# Computed Effects of Nanobody Mutations at the Interface with a Xenorhabdus Zinc-Finger-Containing Protein

Target, a zinc-finger-containing protein from Xenorhabdus: DIPMGSLADKKTRQARVSAHRYFDDVVRSRNLERTEAYQWLARQLDISFNTCHFGWFDTDMCKKAESICRRFK

Starting nanobody, numbered sequentially along the chain: QVQLVESGGGLVQAGGSLRLSCAASRRTDDLAQVAWFRQAPGKEREFVAKIRWYSDKTTYGDSVKGRFTISRDKGKNTVYLQMDSLKPEDTAVYYCAANTFVARTTNADDYQYWGQGTQVTVSS

Folding the sequences together gives this model.
């Protein structure tokens, strides 16, 4: 059977989708280039640009990113 | 709201150099771009240069390309305009302008915040 990791993966995937949606709103509302918006987000999260990828975020990072994007919007 | 204060203007001989500063008040987390415009008497406001706040990408007006450099100090809320090889035609009031979004054009009408301006006079 599939271990509890499958449930955790689902919550993480859902958090990534939600955070990415708010990020996309920032890109559109501020007319930023996508790369430029990732540079901004990386700075806000205090991580390198090269590691700023939603697919690599855990749930906590996703919630942090979402909160940042909501305030910036 | 952002307040912008220009400094560094003055009188200089042709061929000389000046460095303008634009200090932005409040947190700059909201800025997307900062630009310099200039206005000579009897003329419309002319785009000089802009810098994208997060990417540091720069754009220059044709009349200043190669002579002027826009920059900013990372970690400071200050944008600079280094003006080299100045000509009498560069005489104008120089304005700092900023947006919380990237303007679609270089038209002055697309900019949200403006400084009061600093006079640059280039004598022949």
């Amino acid at each position: 059977d599939i271990p509890m990791g499958s449930l955790a993966d689902k919550k993480t995937r859902q958090a990534r989708v939600s955070a990415h949606r708010y990020f996309d709103d920032v890109v559109r509302s501020r007319n930023l280039e996508r790369t430029e918006a990732y540079q901004w987000l990386a700075r806000q999260l205090d991580i390198s640009f090269n590691t700023c990828h939603f697919g690599w975020f855990d749930t906590d990072m996703c919630k942090k990113a979402e909160s940042i994007c909501r305030r910036f919007k | 709201q952002v307040q912008l204060v220009e400094s560094g203007g003055g009188l200089v001989q042709a061929g000389g150099s000046l460095r303008l500063s634009c200090a932005a008040s409040r947190r700059t987390d909201d800025l997307a771009q900062v630009a310099w415009f200039r206005q000579a008497p009897g003329k419309e406001r002319e785009f000089v240069a802009k810098i994208r706040w997060y990417s540091d990408k720069t754009t220059y007006g044709d009349s200043v390309k190669g002579r002027f450099t826009i920059s900013r100090d990372k970690g400071k809320n200050t944008v600079y305009l280094q003006m080299d090889s100045l000509k009498p035609e560069d005489t104008a009031v120089y304005y700092c302008a900023a947006n919380t979004f990237v303007a679609r054009t270089t038209n002055a009408d697309d900019y949200q915040y403006w400084g009061q301006g600093t006079q640059v006079t280039v004598s022949s």

All structures, and the direction of every binding change, were computed; none was confirmed by experiment.

## CDR2 and CDR3: positions 53, 100 and 102

The first variant carried W53L, in CDR2. In the starting design, W53 made no steady contact with the target, although its neighbours R52 and Y54 did. The predicted binding call for W53L against the target was a gain, so L53 was carried forward in the new incumbent. L53 made no steady contact either. Instead, the modelled changes appeared beside it: R52 now packed against target E33, and Y54 reached target L32 and E36. Replacing the bulky indole with a smaller aliphatic side chain may have let these neighbours settle closer, though this remains an inference.

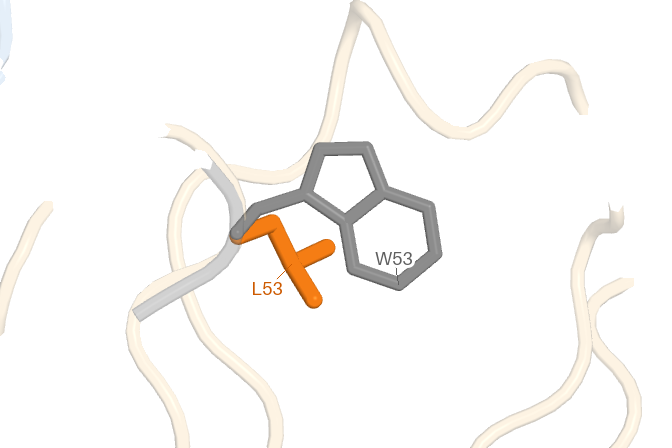
Close-up of W53L, with the old side chain in gray and the new one in orange; no target residue (blue) is close enough to be drawn. The close-ups each come from a single predicted structure, whose polar contacts are dashed; the description keeps to bonds found in a majority of the models.

The next variant combined two CDR3 mutations, T100R/V102A. The backbone of T100 hydrogen-bonded to target R30. V102 shared a backbone-to-backbone hydrogen bond with R30, made another from its backbone to target N31, and packed against N31. In the event of T100R/V102A, affinity for the target would probably decrease, and the incumbent stayed in place. Neither new residue had a contact that could be modelled with confidence. R100 placed a positive charge near positively charged R30, and A102 offered less surface than valine. Either could have contributed, and the pair does not separate them.

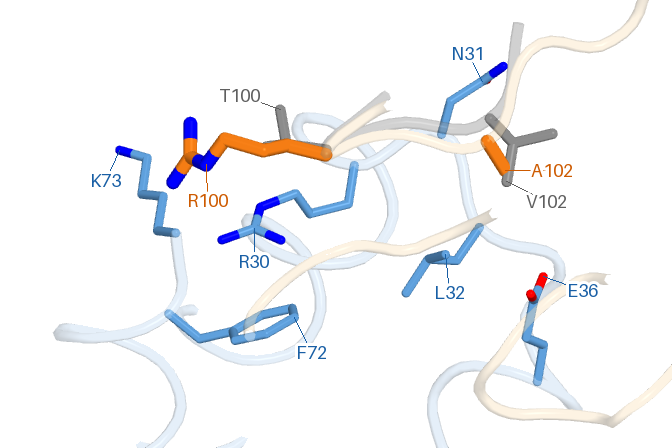
Close-up of T100R/V102A, with target residues R30, N31, L32, E36, F72 and K73.

## CDR2: position 55, with a further change at 102

S55G/V102I paired a CDR2 mutation with one in CDR3. S55 packed against target E36, while V102 held the R30 and N31 contacts described above. For S55G/V102I, predicted binding deteriorated versus the incumbent, which was retained. I102 kept all of valine's contacts and added packing on target L32, but G55 only grazed target Q39. Elsewhere, D29 gained a backbone hydrogen bond to target W40, while D30 lost its own to R30, R52 lost its packing on E33, and Y54 lost its packing on L32. The lost contacts fit the predicted decline, but the share due to each mutation was unresolved.

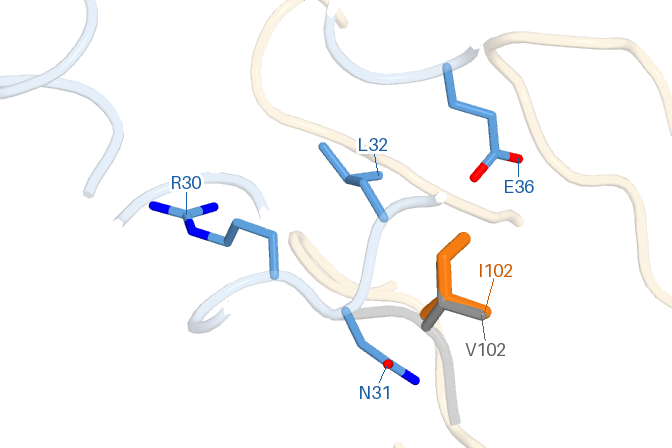
Close-up of V102I from the S55G/V102I variant, with target residues R30, N31, L32 and E36.

S55A changed position 55 alone, again starting from a serine that packed against target E36. The predicted binding call for S55A against the target was a loss, and S55 was kept. A55 had no reliably modelled contact. Alanine is close to serine in size but lacks its hydroxyl group, so the loss of polarity beside the acidic E36 is a reasonable explanation.

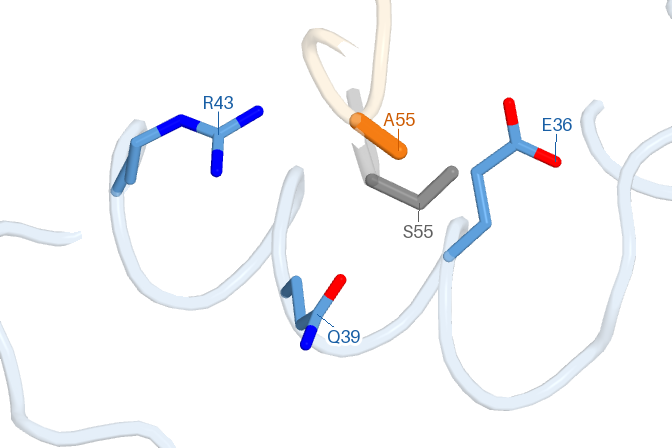
Close-up of S55A, with target residues E36, Q39 and R43.

S55R placed a long, positively charged side chain at the same position, where serine packed against E36. In the event of S55R, affinity for the target would probably decrease by a large margin, and the incumbent was unchanged. Opposite charges might have been expected to pair R55 with E36, but no contact was modelled with confidence. The size of arginine probably suited this position poorly.

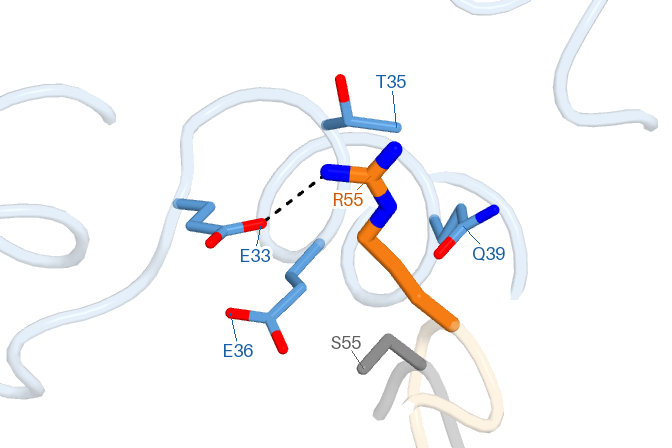
Close-up of S55R, with target residues E33, T35, E36 and Q39.

S55G then tested glycine without any change at 102, replacing the same serine and its packing on E36. For S55G alone, predicted binding deteriorated versus the incumbent, and the mutation was not kept. G55 made only faint contact with target E36 and Q39, and Y54 no longer packed against target L32. Glycine has no side chain to replace serine's contact, a likely reason for the decline. The result also showed that S55G was enough to produce a predicted loss without V102I.

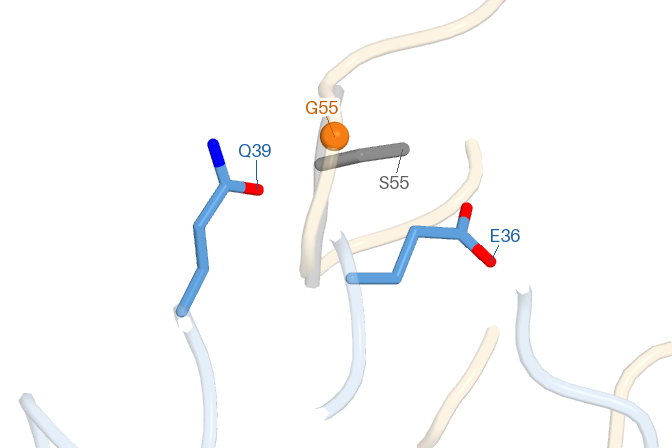
Close-up of S55G, with target residues E36 and Q39.

## CDR1 and CDR3: positions 32 and 101

A32L enlarged a CDR1 side chain that had only brushed target L32. The predicted binding call for A32L against the target was a gain, and L32 joined L53 in the new incumbent. The binder's L32 now packed against target R30, L32 and F72. Y54 shifted as well: it gained packing on target R43 and a hydrogen bond to Q44, but lost its packing on target L32 and E36. T100 gained a further hydrogen bond to R30, while D30 lost its backbone hydrogen bond to that residue. The larger hydrophobic surface facing target L32 and F72 probably accounted for much of the predicted improvement.

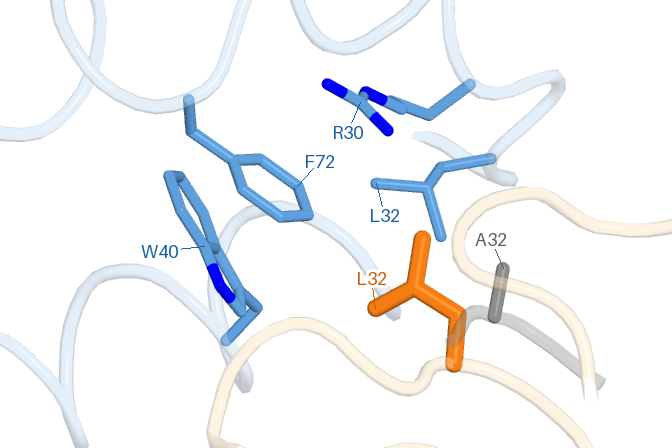
Close-up of A32L, with target residues R30, L32, W40 and F72.

L32F/F101Y altered two hydrophobic positions together. The binder's L32 packed against target R30, L32 and F72, and F101, in CDR3, packed against R30. In the event of L32F/F101Y, affinity for the target would probably stay put, so the incumbent was retained. F32 kept its packing on R30 and L32 but exchanged F72 for W40. Y101 still packed against R30, while T100 lost its additional hydrogen bond to R30. Both replacements preserved substantial nonpolar surface, which may explain the small net effect, although opposing contributions could not be excluded.

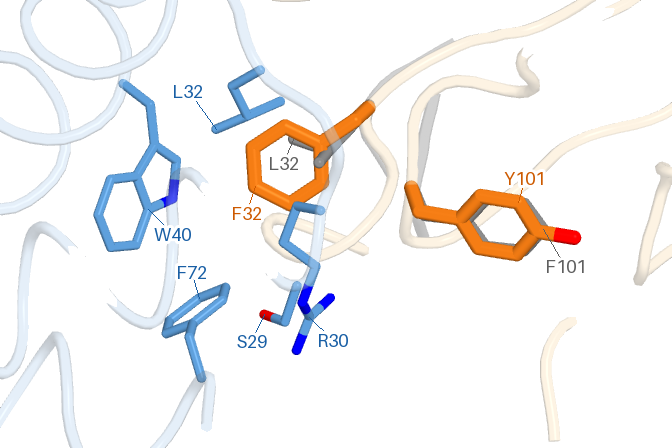
Close-up of L32F/F101Y, with target residues S29, R30, L32, W40 and F72.

## CDR1 and CDR2: positions 29, 53 and 54

L53D introduced a negative charge where leucine had made no steady contact. For L53D, predicted binding deteriorated sharply versus the incumbent, and L53 was kept. D53 formed a salt bridge with target R43, but R52 lost its packing on E33. The new charge pair evidently did not compensate in the prediction. Placing an acid close to the acidic E33 and E36 is one plausible cost.

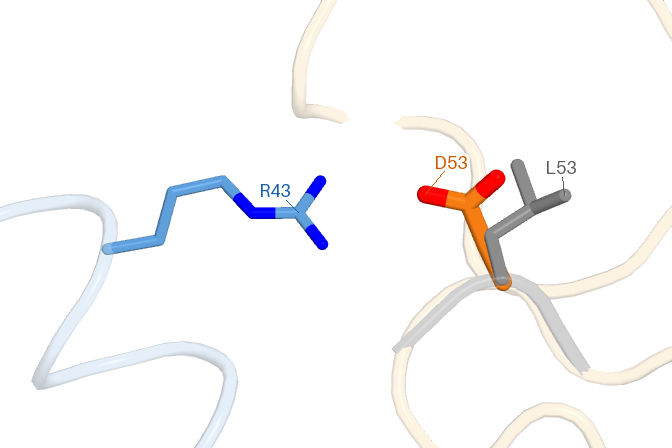
Close-up of L53D, with target residue R43.

D29Y replaced a CDR1 aspartate that made only light contact with target W40 and Q44. The predicted binding call for D29Y against the target was no change, and D29 remained in the incumbent. Y29 packed more firmly against Q44. At the same time, binder R27 moved near the like-charged R43 on the target, while framework R72 moved away from it. The added packing may simply have been too small a change to matter.

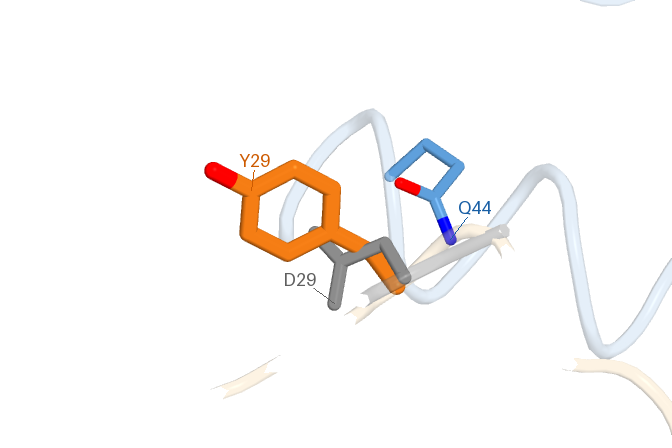
Close-up of D29Y, with target residue Q44.

Y54L removed a CDR2 tyrosine that packed against target W40 and R43 and hydrogen-bonded to Q44. In the event of Y54L, affinity for the target would probably decrease by a large margin, and Y54 was retained. L54 packed against target L32, E36 and W40, and its backbone hydrogen-bonded to R43. S55 exchanged its packing on E36 for a hydrogen bond, T100 lost its additional hydrogen bond to R30, and R72 no longer sat near R43. Leucine offers hydrophobic contact but neither an aromatic ring nor a hydroxyl group, and that loss probably mattered here.

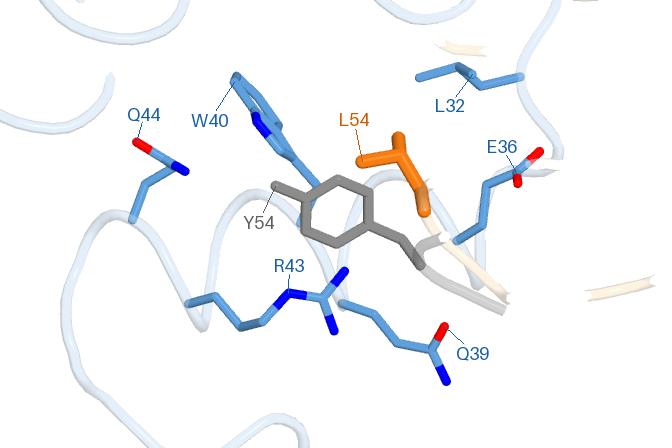
Close-up of Y54L, with target residues L32, E36, Q39, W40, R43 and Q44.

L53Y returned an aromatic side chain to position 53, where leucine had no steady target contact. For L53Y, predicted binding deteriorated versus the incumbent, and the mutation was set aside. Y53 made no steady contact either, and the only recorded shift was framework R72 moving away from target R43. The contacts do not explain the decline, although tyrosine's greater bulk may have been unfavourable.

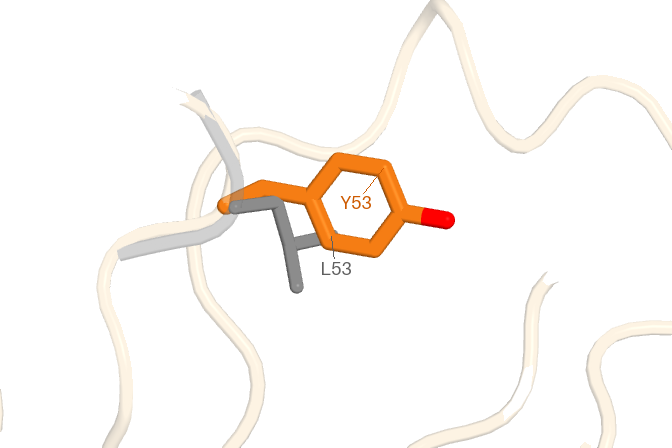
Close-up of L53Y; no target residue is close enough to be drawn.

## CDR1, CDR2 and CDR3: positions 30, 52, 103 and 104

D30I/A103P joined a CDR1 mutation to one in CDR3. D30 packed against target F72, and A103 lightly touched N31. The predicted binding call for D30I/A103P against the target was a gain, and both mutations were carried forward. I30 still packed against F72, and P103 still only touched N31, so the contact pattern alone does not explain the improvement. A hydrophobic isoleucine should suit the aromatic F72 better than a charged aspartate, but the contribution of A103P remained unknown.

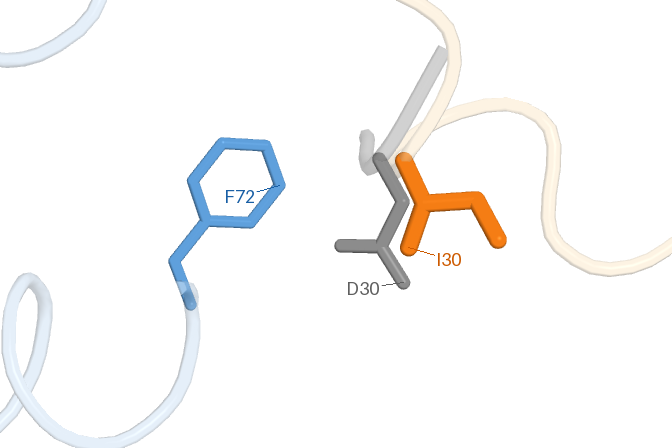
Close-up of D30I from the D30I/A103P variant, with target residue F72.

R52F/R104Y removed two arginines. In CDR2, R52 packed against target E33 and formed a salt bridge with E36; in CDR3, R104 packed against and hydrogen-bonded to N31. In the event of R52F/R104Y, affinity for the target would probably decrease by a large margin, and the incumbent stood. Neither F52 nor Y104 had a confidently modelled contact. Losing positive charge opposite the acidic E33 and E36 was probably costly, though the effect of R104Y could not be separated.

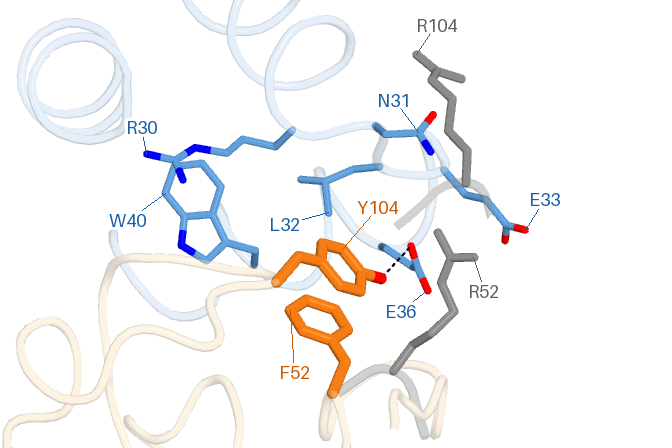
Close-up of R52F/R104Y, with target residues R30, N31, L32, E33, E36 and W40.

## CDR2 and CDR1: positions 52, 53, 55 and 32

L53F/S55V changed two CDR2 positions: L53, without steady target contact, and S55, which packed against E36. For L53F/S55V, predicted binding deteriorated sharply versus the incumbent, so neither mutation was kept. F53 remained without steady contact, and V55 still packed against E36. R52 even gained a salt bridge with E33, and Y54 gained packing on E36. These contacts do not explain the loss; the extra bulk at 53 and the missing hydroxyl at 55 are both possible causes.

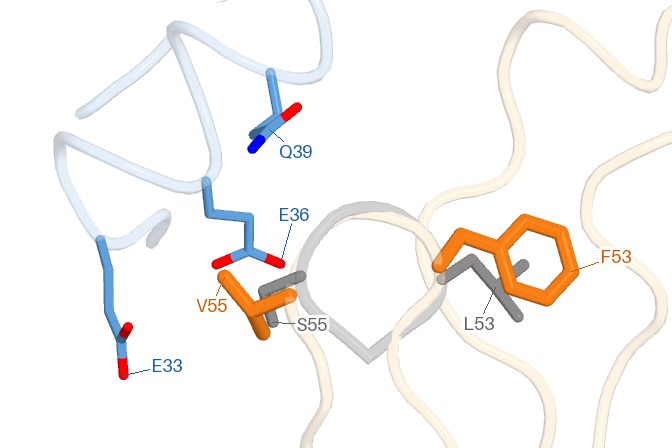
Close-up of L53F/S55V, with target residues E33, E36 and Q39.

R52G/L53F removed the arginine that packed against E33 and paired with E36, and again replaced the noncontacting L53. The predicted binding call for R52G/L53F against the target was a large loss, and the incumbent was unchanged. Neither G52 nor F53 had a reliably modelled contact. Loss of the charged side chain at 52 is a likely contributor, but L53F may also have played a part.

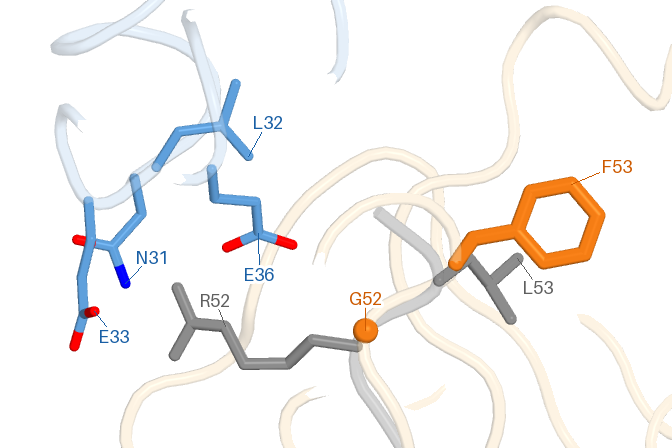
Close-up of R52G/L53F, with target residues N31, L32, E33 and E36.

S55Y put a large aromatic residue in place of the serine that packed against E36. In the event of S55Y, affinity for the target would probably decrease by a large margin, and S55 was retained. Y55 packed against both E33 and E36, but binder K57 lost its salt bridge with E33. The bulk of tyrosine may have disturbed that charge pairing, and its own added packing did not compensate in the prediction.

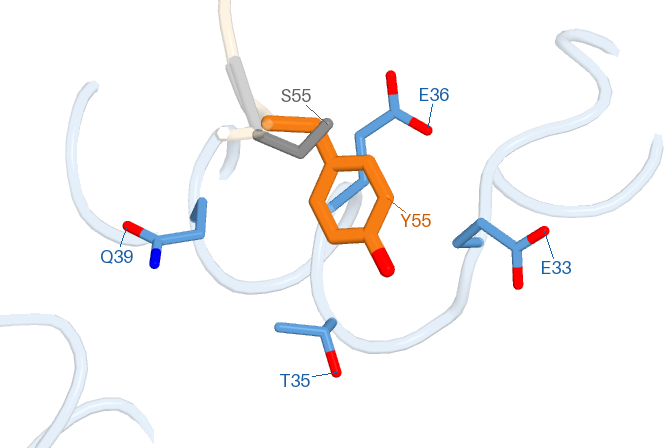
Close-up of S55Y, with target residues E33, T35, E36 and Q39.

L32A shortened the CDR1 leucine that packed against target R30, L32 and F72. For L32A, predicted binding deteriorated sharply versus the incumbent, and L32 was kept. A32 only brushed target L32. I30 lost its packing on F72 but gained a backbone hydrogen bond to R30. Y54 lost its packing on Q39 and R43 but gained packing on target L32, and R52 gained a salt bridge with E33. The reduced hydrophobic surface at position 32 is the most likely reason for the decline.

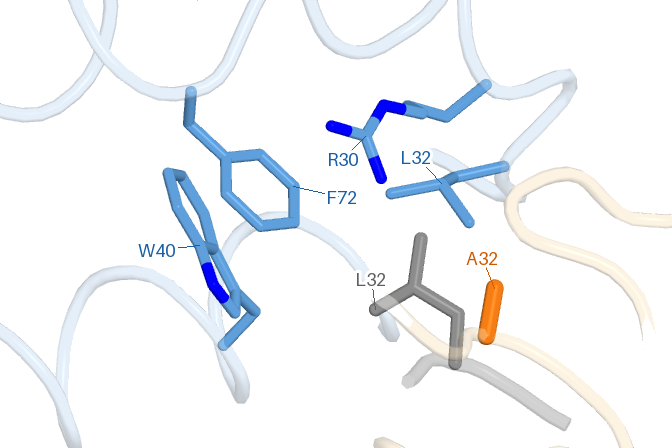
Close-up of L32A, with target residues R30, L32, W40 and F72.

## The resulting design

The overall best design carried W53L, A32L, D30I and A103P, and was predicted to bind far better than the starting nanobody. Its modelled interface was of moderate confidence.

Final nanobody: QVQLVESGGGLVQAGGSLRLSCAASRRTDILLQVAWFRQAPGKEREFVAKIRLYSDKTTYGDSVKGRFTISRDKGKNTVYLQMDSLKPEDTAVYYCAANTFVPRTTNADDYQYWGQGTQVTVSS

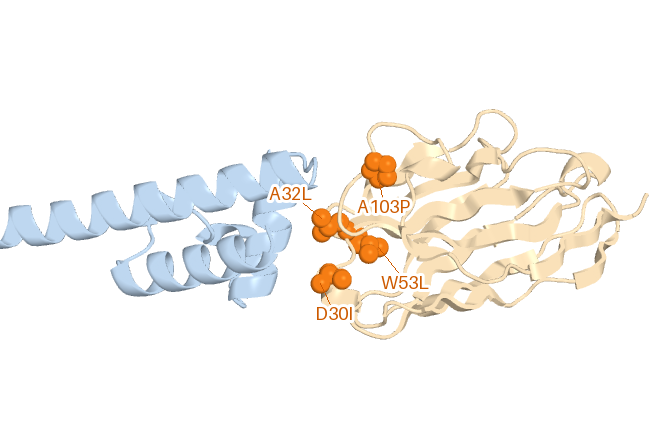
The whole final complex, with the target in pale blue, the binder in pale orange, and the side chains that differ from the start shown as orange spheres.

## What this target wants from a binder

The predictions favored hydrophobic side chains in CDR1. Leucine at 32 had the clearest support, since gaining it helped and reverting it to alanine hurt; phenylalanine seemed tolerable, although it was tested only alongside F101Y. Isoleucine at 30 suited F72 in principle, but its benefit was never separated from that of A103P.

In CDR2, the acidic E33 and E36 favored positive charge. R52 and K57 supplied it, and both variants lacking R52 fared much worse, though each carried a second mutation. K57 itself was not varied. Y54 should stay aromatic and polar, as leucine was a poor substitute. Position 55 favored serine: glycine and alanine were worse, while arginine and tyrosine were much worse. At 53, leucine was preferred to tryptophan, tyrosine and aspartate, even without steady contact of its own.

In CDR3, T100, V102 and R104 met R30 and N31, largely through backbone hydrogen bonds at 100 and 102. Keeping them is the cautious choice, because their mutations were tested only in combinations. The predictions also advised against judging a change by its new contacts alone: L53D gained a salt bridge and S55Y gained packing, yet both were expected to weaken binding substantially.